Mutations in a nanobody modelled against a Sphingopyxis toxin

The target was a toxin from Sphingopyxis, possibly a single domain of the full protein. Its site was mainly helical, with nonpolar side chains among charged ones, and was bordered by a strand near the N-terminus. All structures and binding effects described here were inferred by computation, and none was measured.

Target sequence: MTRYTLSPAAKHDITEIWLYTADQWGVDQADEYVRQIEDNLYKVAVGLRIAQPFDRHWKIRSGHHLCVFSKAADHKIHVIRILHERMDIPSQERP

Starting nanobody sequence: DVQLQESGGGSVQAGGSLTLSCTASGLVSRLGRIGWYRQAPGKERELIATIFRSGPIYYKDSVQGRFIITRDNTGDNTKSTVTLQMNRLKPEDTAVYYCNTYEGFFGPETWGQGTRVTVSS

This is the structural model for those sequences.
């Protein structure tokens, strides 16, 4: 059962993370790193991990990245961005 | 409920070209990436090219510039076709080539049965 969704920007973010990781450390490491991001998103969605407030949203760290998300109905989360930990996170952009 | 069918393998002389096709059928709108692995005799299976649903492409260094992966996104939500055009083939490219896909970004993998490519000198 899906407990989260990814915005178009977040889908692009995770794809770029995979590509960078694969280029630097190989495909197996990229797959593992992205699985870890998913595990942490799942844990937040089911209440096994507590997120911090961030701007008008919430954030959680996974490795060297921050997942920025909002809470949706039915105990799901909507991931807005997945950004490197040393980057400022822009104001939420919605079409 | 995604199924993969590869085609296009065969034998070719060095310097030649082959085009492999992978047709994904079923609920293809949920696929996050479709790509090609290969396994040469006595070697580990390796990812050589993949294309993400959002558009970005990965190539392994050994095939970059020679292989071209493309995706045909016709309006049929039940099929997606990815092709691998392999140019300037070398004997080292001899392998069984496998199509592979993920459901979503994190879902389970699906593998094709493989198609053999033989490049003779």
């Amino acid at each position: 059962m899906t407990r989260y969704t990814l915005s178009p920007a977040a889908k692009h973010d995770i794809t770029e993370i995979w590509l960078y990781t694969a280029d630097q450390w190989g495909v197996d490491q990229a797959d593992e790193y992205v699985r870890q991001i998913e595990d942490n998103l799942y844990k937040v969605a089911v209440g096994l991990r507590i997120a911090q407030p961030f701007d008008r949203h919430w954030k959680i760290r996974s490795g060297h990245h921050l997942c920025v998300f909002s809470k949706a109905a039915d105990h799901k989360i909507h991931v807005i961005r997945i950004l490197h930990e040393r980057m400022d996170i822009p104001s939420q952009e919605r079409p | 409920d995604v199924q993969l069918q590869e085609s296009g393998g065969g034998s070719v002389q060095a310097g030649g070209s082959l085009t492999l096709s992978c047709t994904a059928s079923g609920l293809v709108s949920r696929l996050g990436r479709i790509g090609w692995y290969r396994q040469a005799p006595g070697k580990e299976r390796e990812l050589i090219a993949t294309i993400f649903r959002s558009g970005p492409i990965y190539y392994k260094d050994s095939v970059q510039g020679r292989f071209i992966i493309t995706r045909d996104n016709t309006g049929d939500n039940t099929k997606s076709t990815v092709t691998l055009q392999m140019n300037r083939l070398k004997p080292e490219d001899t392998a069984v080539y496998y199509c592979n896909t993920y459901e979503g970004f994190f879902g389970p993998e699906t593998w094709g049965q493989g198609t053999r490519v033989t490049v003779s000198s």

Residues are numbered sequentially along each chain, without an antibody numbering scheme. In the starting model, binder R33 in CDR1 lay against target W18 and formed a salt bridge with target D31. Framework L47 and the CDR2 residues F52, P56 and Y58 covered the target surface around W18 and L19, while F105 and F106 in CDR3 met the region around target I14. Mutations always refer to the binder. Each mutant was built on and compared with the template, meaning the best design so far.

(1) For F105->S with F106->T, the predicted binding outcome was a loss. In the template, F105 had rested on target L6 and I14, and F106 on target Y4, I14, V34 and E38. The mutant could not be placed reliably. Small hydroxyl-bearing side chains probably covered this largely nonpolar patch poorly, although the two effects were not separated.

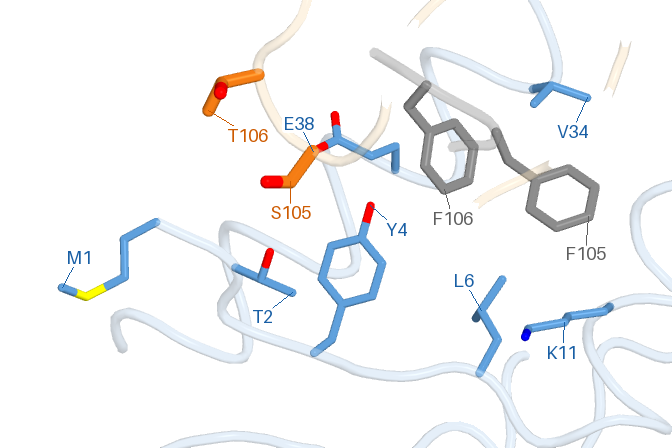
F105->S and F106->T are overlaid on the earlier pose near target Y4, L6, V34 and E38, with old side chains gray, new ones orange and target residues blue. Throughout, dashed lines are the polar contacts of just the one model drawn; the text follows the consensus of the predictions, so the two can differ.

(2) The F105->A mutant was set against the template, and its predicted binding was inferior. No dependable pose emerged. Alanine remains nonpolar but lacks the ring that had reached target L6 and I14, suggesting that size mattered at this position.

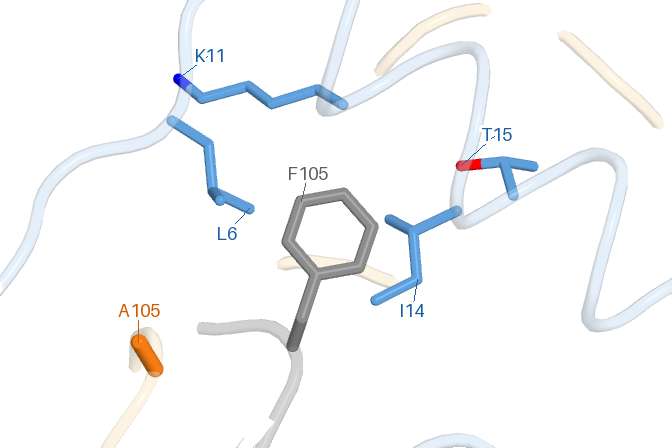
F105->A is overlaid on the earlier pose beside target L6, K11, I14 and T15.

(3) The mutant combining P56->K and F106->I was predicted to bind less strongly. Its position on the target was uncertain. Lysine put a flexible, charged chain where proline had met target T15 and L19, and isoleucine replaced the flat ring beside target Y4 and V34 with a shorter, branched group. Either could have been responsible.

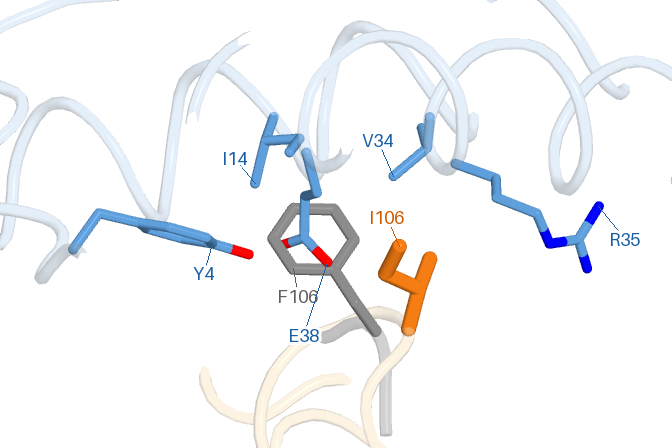
F106->I is shown with target Y4, I14, V34, R35 and E38.

(4) With R53->F in CDR2, predicted affinity increased, and this mutant became the template. Neither arginine nor phenylalanine made a persistent contact with the target, and binder F106 lost its contact with target I14. The contacts therefore did not explain the gain.

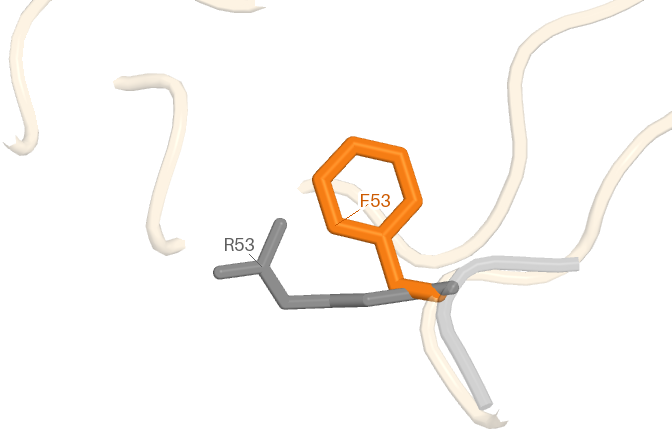
R53->F is shown with no target residue close enough to be drawn.

(5) I34->M in CDR1 with S54->D in CDR2 left modelled binding essentially unchanged, and neither was kept. Binder position 34 had no stable target contact with either residue. S54 had hydrogen-bonded to target T15, whereas aspartate only grazed target K11, H12 and T15. Binder F106 regained target I14, so small gains and losses may have cancelled.

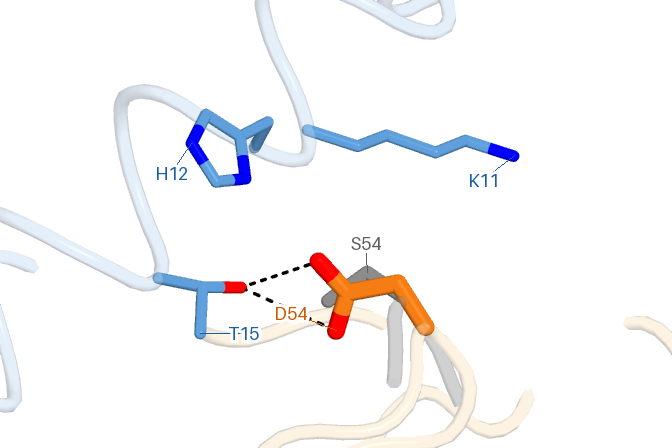
S54->D is shown beside target K11, H12 and T15.

(6) Y102->F in CDR3 was expected to leave the complex about as stable as before, and it was not adopted. Both rings only brushed target D31, so the tyrosine hydroxyl seemed to contribute little in this pose. Binder F106 again recovered target I14 without evident benefit.

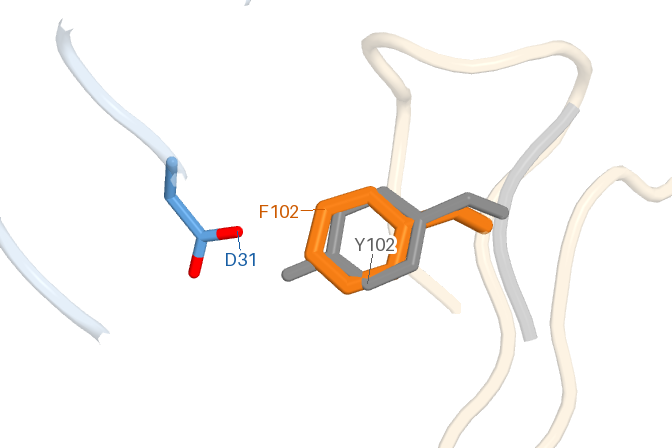
Y102->F is shown beside target D31.

(7) For F52->H, S54->E and F105->T together, the computed outcome was a large loss of binding. No credible complex was obtained. The mutations replaced the ring on target T15 and W18 with a more polar one, removed the serine bonded to T15, and shrank the side chain then lying on target I14 and T15. Their individual costs could not be assigned.

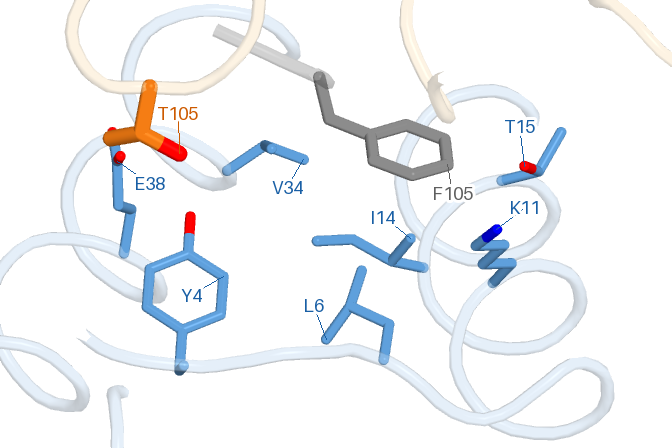
F105->T is overlaid on the earlier pose among target residues including L6, I14, T15 and V34.

(8) When F52->Q alone was set against the template, its predicted binding was far inferior. The model did not settle on a pose. Phenylalanine had offered target T15 and W18 a broad nonpolar face, which a flexible, polar amide presumably could not supply.

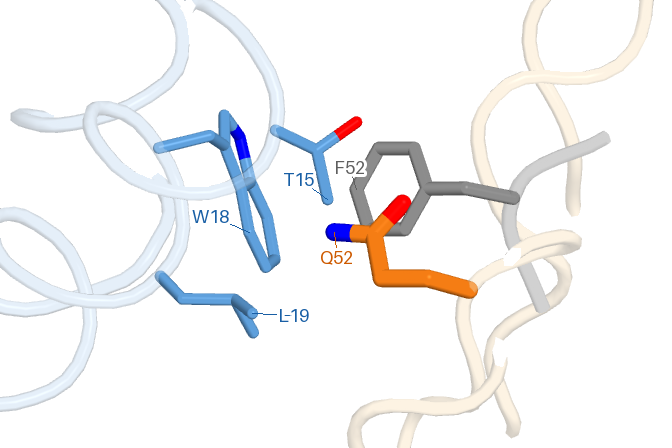
F52->Q is shown with target T15, W18 and L19.

(9) The mutant carrying S54->T, Y58->W and F106->Y was predicted to bind more strongly, and it became the template. T54 kept the hydrogen bond to target T15 and added packing against target K11 and H12. W58 covered target W18, L19 and V27, as tyrosine had, but with a larger ring system. Y106 left target Y4 and V34 to lie against target R35 and E38, hydrogen-bonding to R35 and making a backbone hydrogen bond with E38. Tyrosine plausibly suited this charged edge by combining a ring with a polar tip, but the gain belonged to the set as a whole.

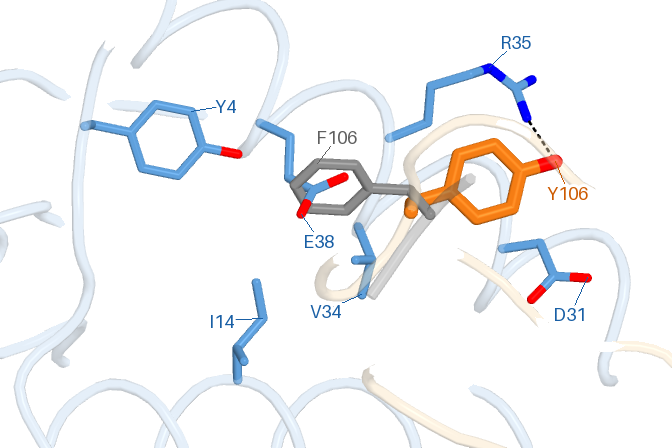
F106->Y is shown among target residues including Y4, V34, R35 and E38.

(10) With R33->V, predicted affinity decreased sharply. The mutant had no reliable placement. Arginine had both lain along target W18 and paired with the carboxylate of target D31. Valine has neither the reach nor the charge, and the loss of this double role was the likely cause.

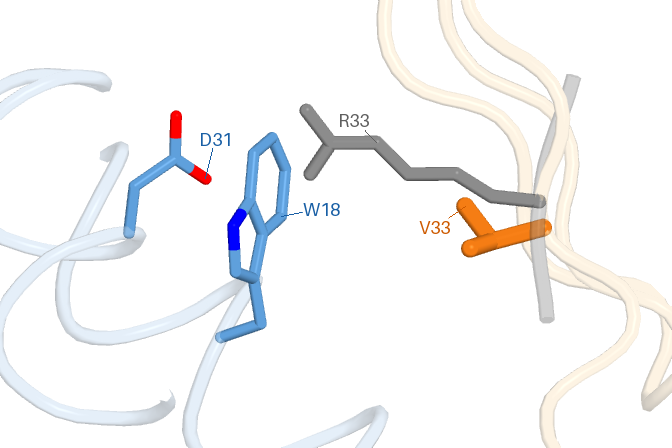
R33->V is shown with target W18 and D31.

(11) Y106->K greatly weakened modelled binding. The tyrosine's packing and hydrogen bonds at target R35 and E38 gave way to glancing contacts with target R35 and D39. The pose shifted: binder L31 and Y102 gained packing on target L6 and D31, respectively, but binder F52 and P56 lost target L19, and binder T54 lost target H12. Despite the acidic residues nearby, lysine apparently could not replace a ring, and its charge may have been unwelcome beside R35.

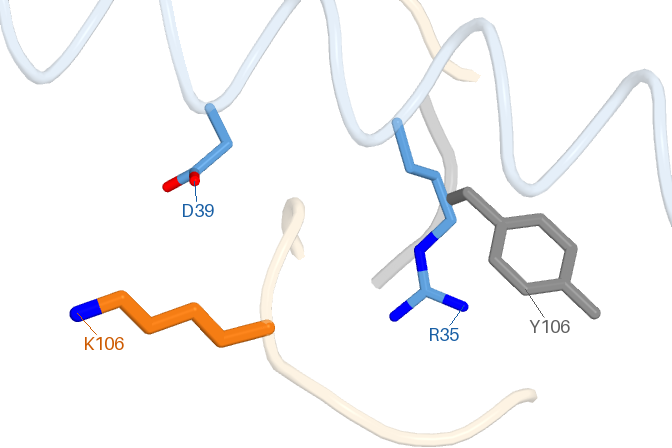
Y106->K is shown near target R35 and D39, with the old binder overlaid on the new pose.

(12) F52->R was expected to weaken the complex severely. No trustworthy pose was found. Although arginine can stack on tryptophan, the patch formed by target T15, W18 and L19, which F52 had covered, offered no countercharge. As with glutamine, a long polar side chain seemed a poor substitute.

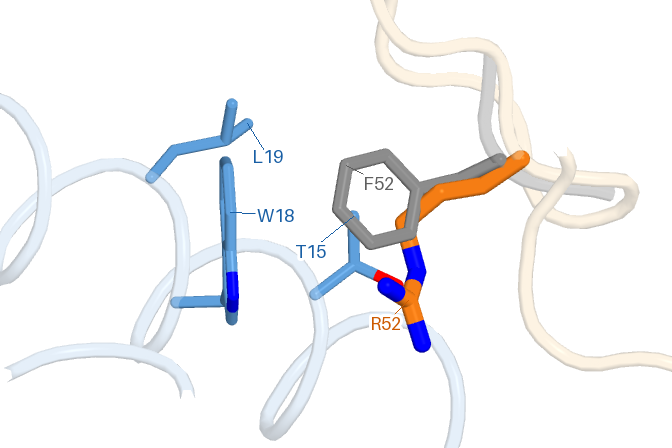
F52->R is overlaid on the earlier pose beside target T15, W18 and L19.

(13) For T50->F, P56->H and F105->M, the predicted binding outcome was a heavy loss. The binder's placement was unresolved. In CDR2, rings replaced the compact T50 against target W18 and P56 against target T15 and L19, possibly crowding the helix. Methionine also removed the ring that had met target L6, I14 and V34. No single mutation could be blamed.

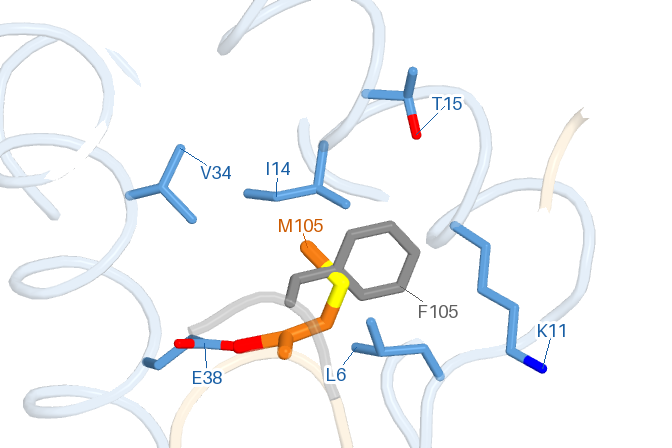
F105->M is shown among target residues including L6, I14, V34 and E38.

(14) Set against the template, the F52->S mutant was far inferior in predicted binding. It too lacked a convincing pose. Serine was probably too small and polar to cover target T15, W18 and L19. Since glutamine and arginine had fared similarly, the common deficit appeared to be the nonpolar ring.

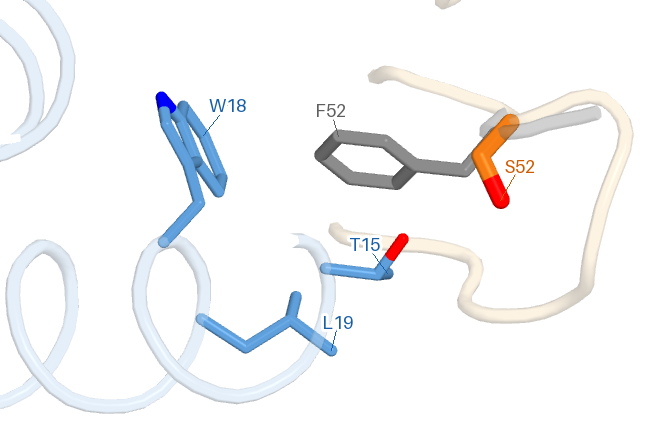
F52->S is overlaid on the earlier pose beside target T15, W18 and L19.

(15) The mutant with T54->D and P56->S was predicted to bind more strongly, and both mutations were carried forward. D54 lay against target H12 and T15 and hydrogen-bonded to H12, whereas threonine had bonded to T15. S56 only skimmed target T15, E16 and L19, giving up proline's packing. Binder F53 now reached target L6, K11 and I14, while binder R33 and T50 lost packing on target W18 and binder F52 lost target L19. Aspartate had brought no net gain in mutant 5, so its value may have depended on its neighbours. Removing proline perhaps let CDR2 resettle, although this was not tested alone.

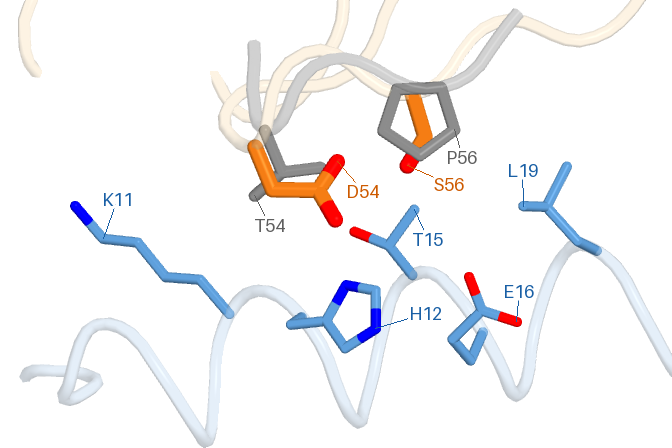
T54->D and P56->S are shown with target K11, H12, T15, E16 and L19.

(16) With G32->F in CDR1 and F105->Y, predicted affinity increased, giving a new template. Glycine had made no lasting contact, but F32 packed against target W18 and V34, which F105 had contacted along with target I14 and T15. In a shifted pose, Y105 lay against target Y4 and Y42 and retained the backbone hydrogen bond with target E38. Binder F52 recovered target L19, D54 bonded to target T15 and Y102 packed against target R35, while Y106 lost its packing on R35 and its backbone bond with E38. One interpretation was that F32 took over part of the nonpolar patch as Y105 moved to aromatic partners, but neither mutation was isolated.

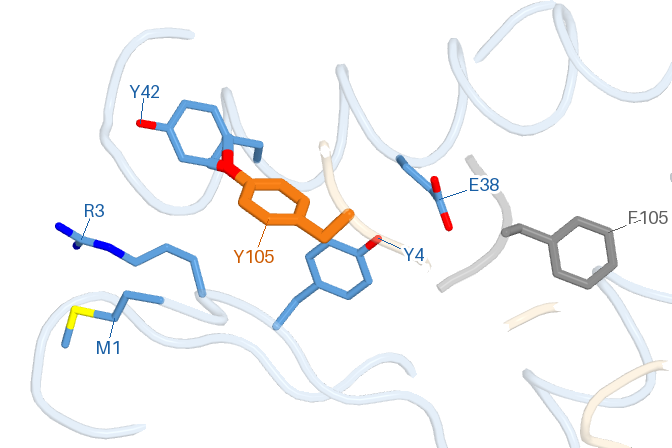
F105->Y is shown near target Y4, E38 and Y42, with the old binder overlaid on the new pose.

(17) F32->I with W58->I markedly weakened modelled binding. No pose could be assigned with confidence. F32 had covered target W18 and V34, and W58 had covered target W18, L19 and V27. Because isoleucine is also hydrophobic, the loss suggested that ring size or shape mattered at one or both positions.

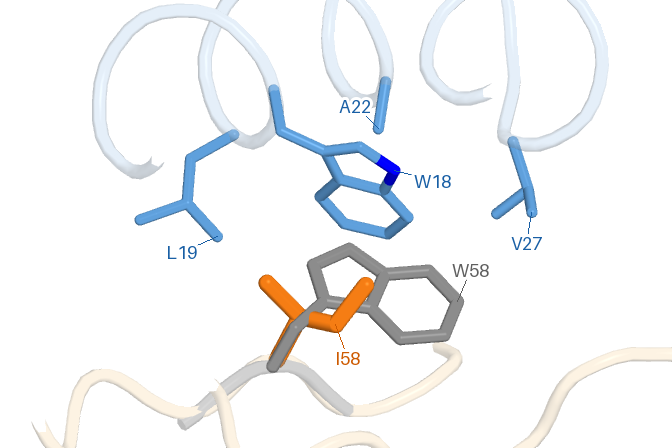
W58->I is overlaid on the earlier pose beside target W18, L19, A22 and V27.

(18) Y102->I was expected to strengthen the complex, and it was retained. Tyrosine had by then packed against target R35 and hydrogen-bonded to target E38, whereas isoleucine made only faint contact with target D31 and R35. Binder Y105 gained packing on target T2. A smaller side chain may have let CDR3 sit more favorably, but the contacts did not clearly account for the improvement.

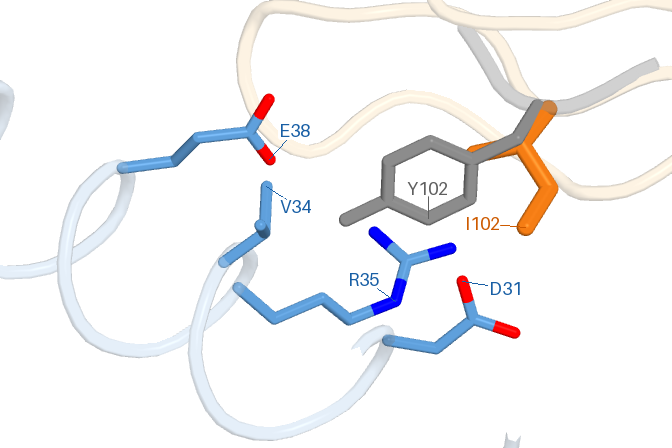
Y102->I is shown with target D31, V34, R35 and E38.

Mutant 18 was the best design overall, with a confidently modelled interface and far better predicted binding than the starting nanobody. Its net mutations were G32->F, R53->F, S54->D, P56->S, Y58->W, Y102->I, F105->Y and F106->Y.

Final nanobody sequence: DVQLQESGGGSVQAGGSLTLSCTASGLVSRLFRIGWYRQAPGKERELIATIFFDGSIWYKDSVQGRFIITRDNTGDNTKSTVTLQMNRLKPEDTAVYYCNTIEGYYGPETWGQGTRVTVSS

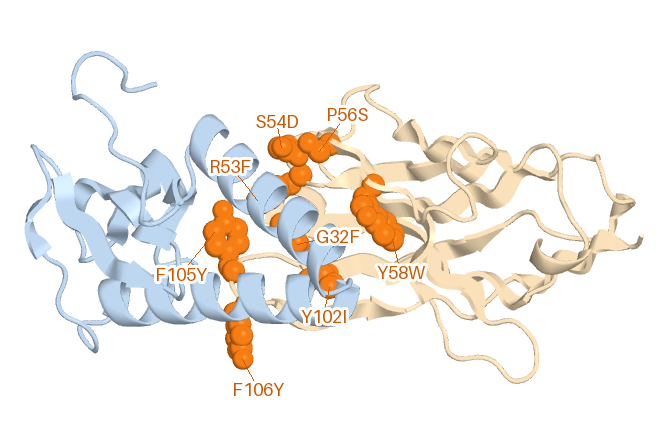
The final complex is shown with the target pale blue, the binder pale orange and side chains that differ from the start as orange spheres.

The predictions favored a binder that surrounded target W18 and its neighbours L19, V27 and V34 with large nonpolar side chains, supplied by F32, L47, F52 and W58, together with R33 to pair with target D31. Single substitutions supported F52 and R33 most directly. Along the same helix as W18, binder F53 covered target K11 and I14 and reached L6 on the strand, while the short, polar D54 hydrogen-bonded to target H12 and T15.

In CDR3, the predictions favored aromatic residues at 105 and 106 and, in the final context, isoleucine over tyrosine at 102. Y105 lay against target T2 and Y4 and made a backbone hydrogen bond with target E38, although Y106 had no prominent contact in the final model. Binder R30 hydrogen-bonded to target T2, and G107 made a backbone hydrogen bond with target R35, but neither position was varied. The predictions disfavored polar or charged replacements at 52, valine at 33, alanine at 105, lysine at 106, and exchanging the rings at 32 and 58 together for isoleucine.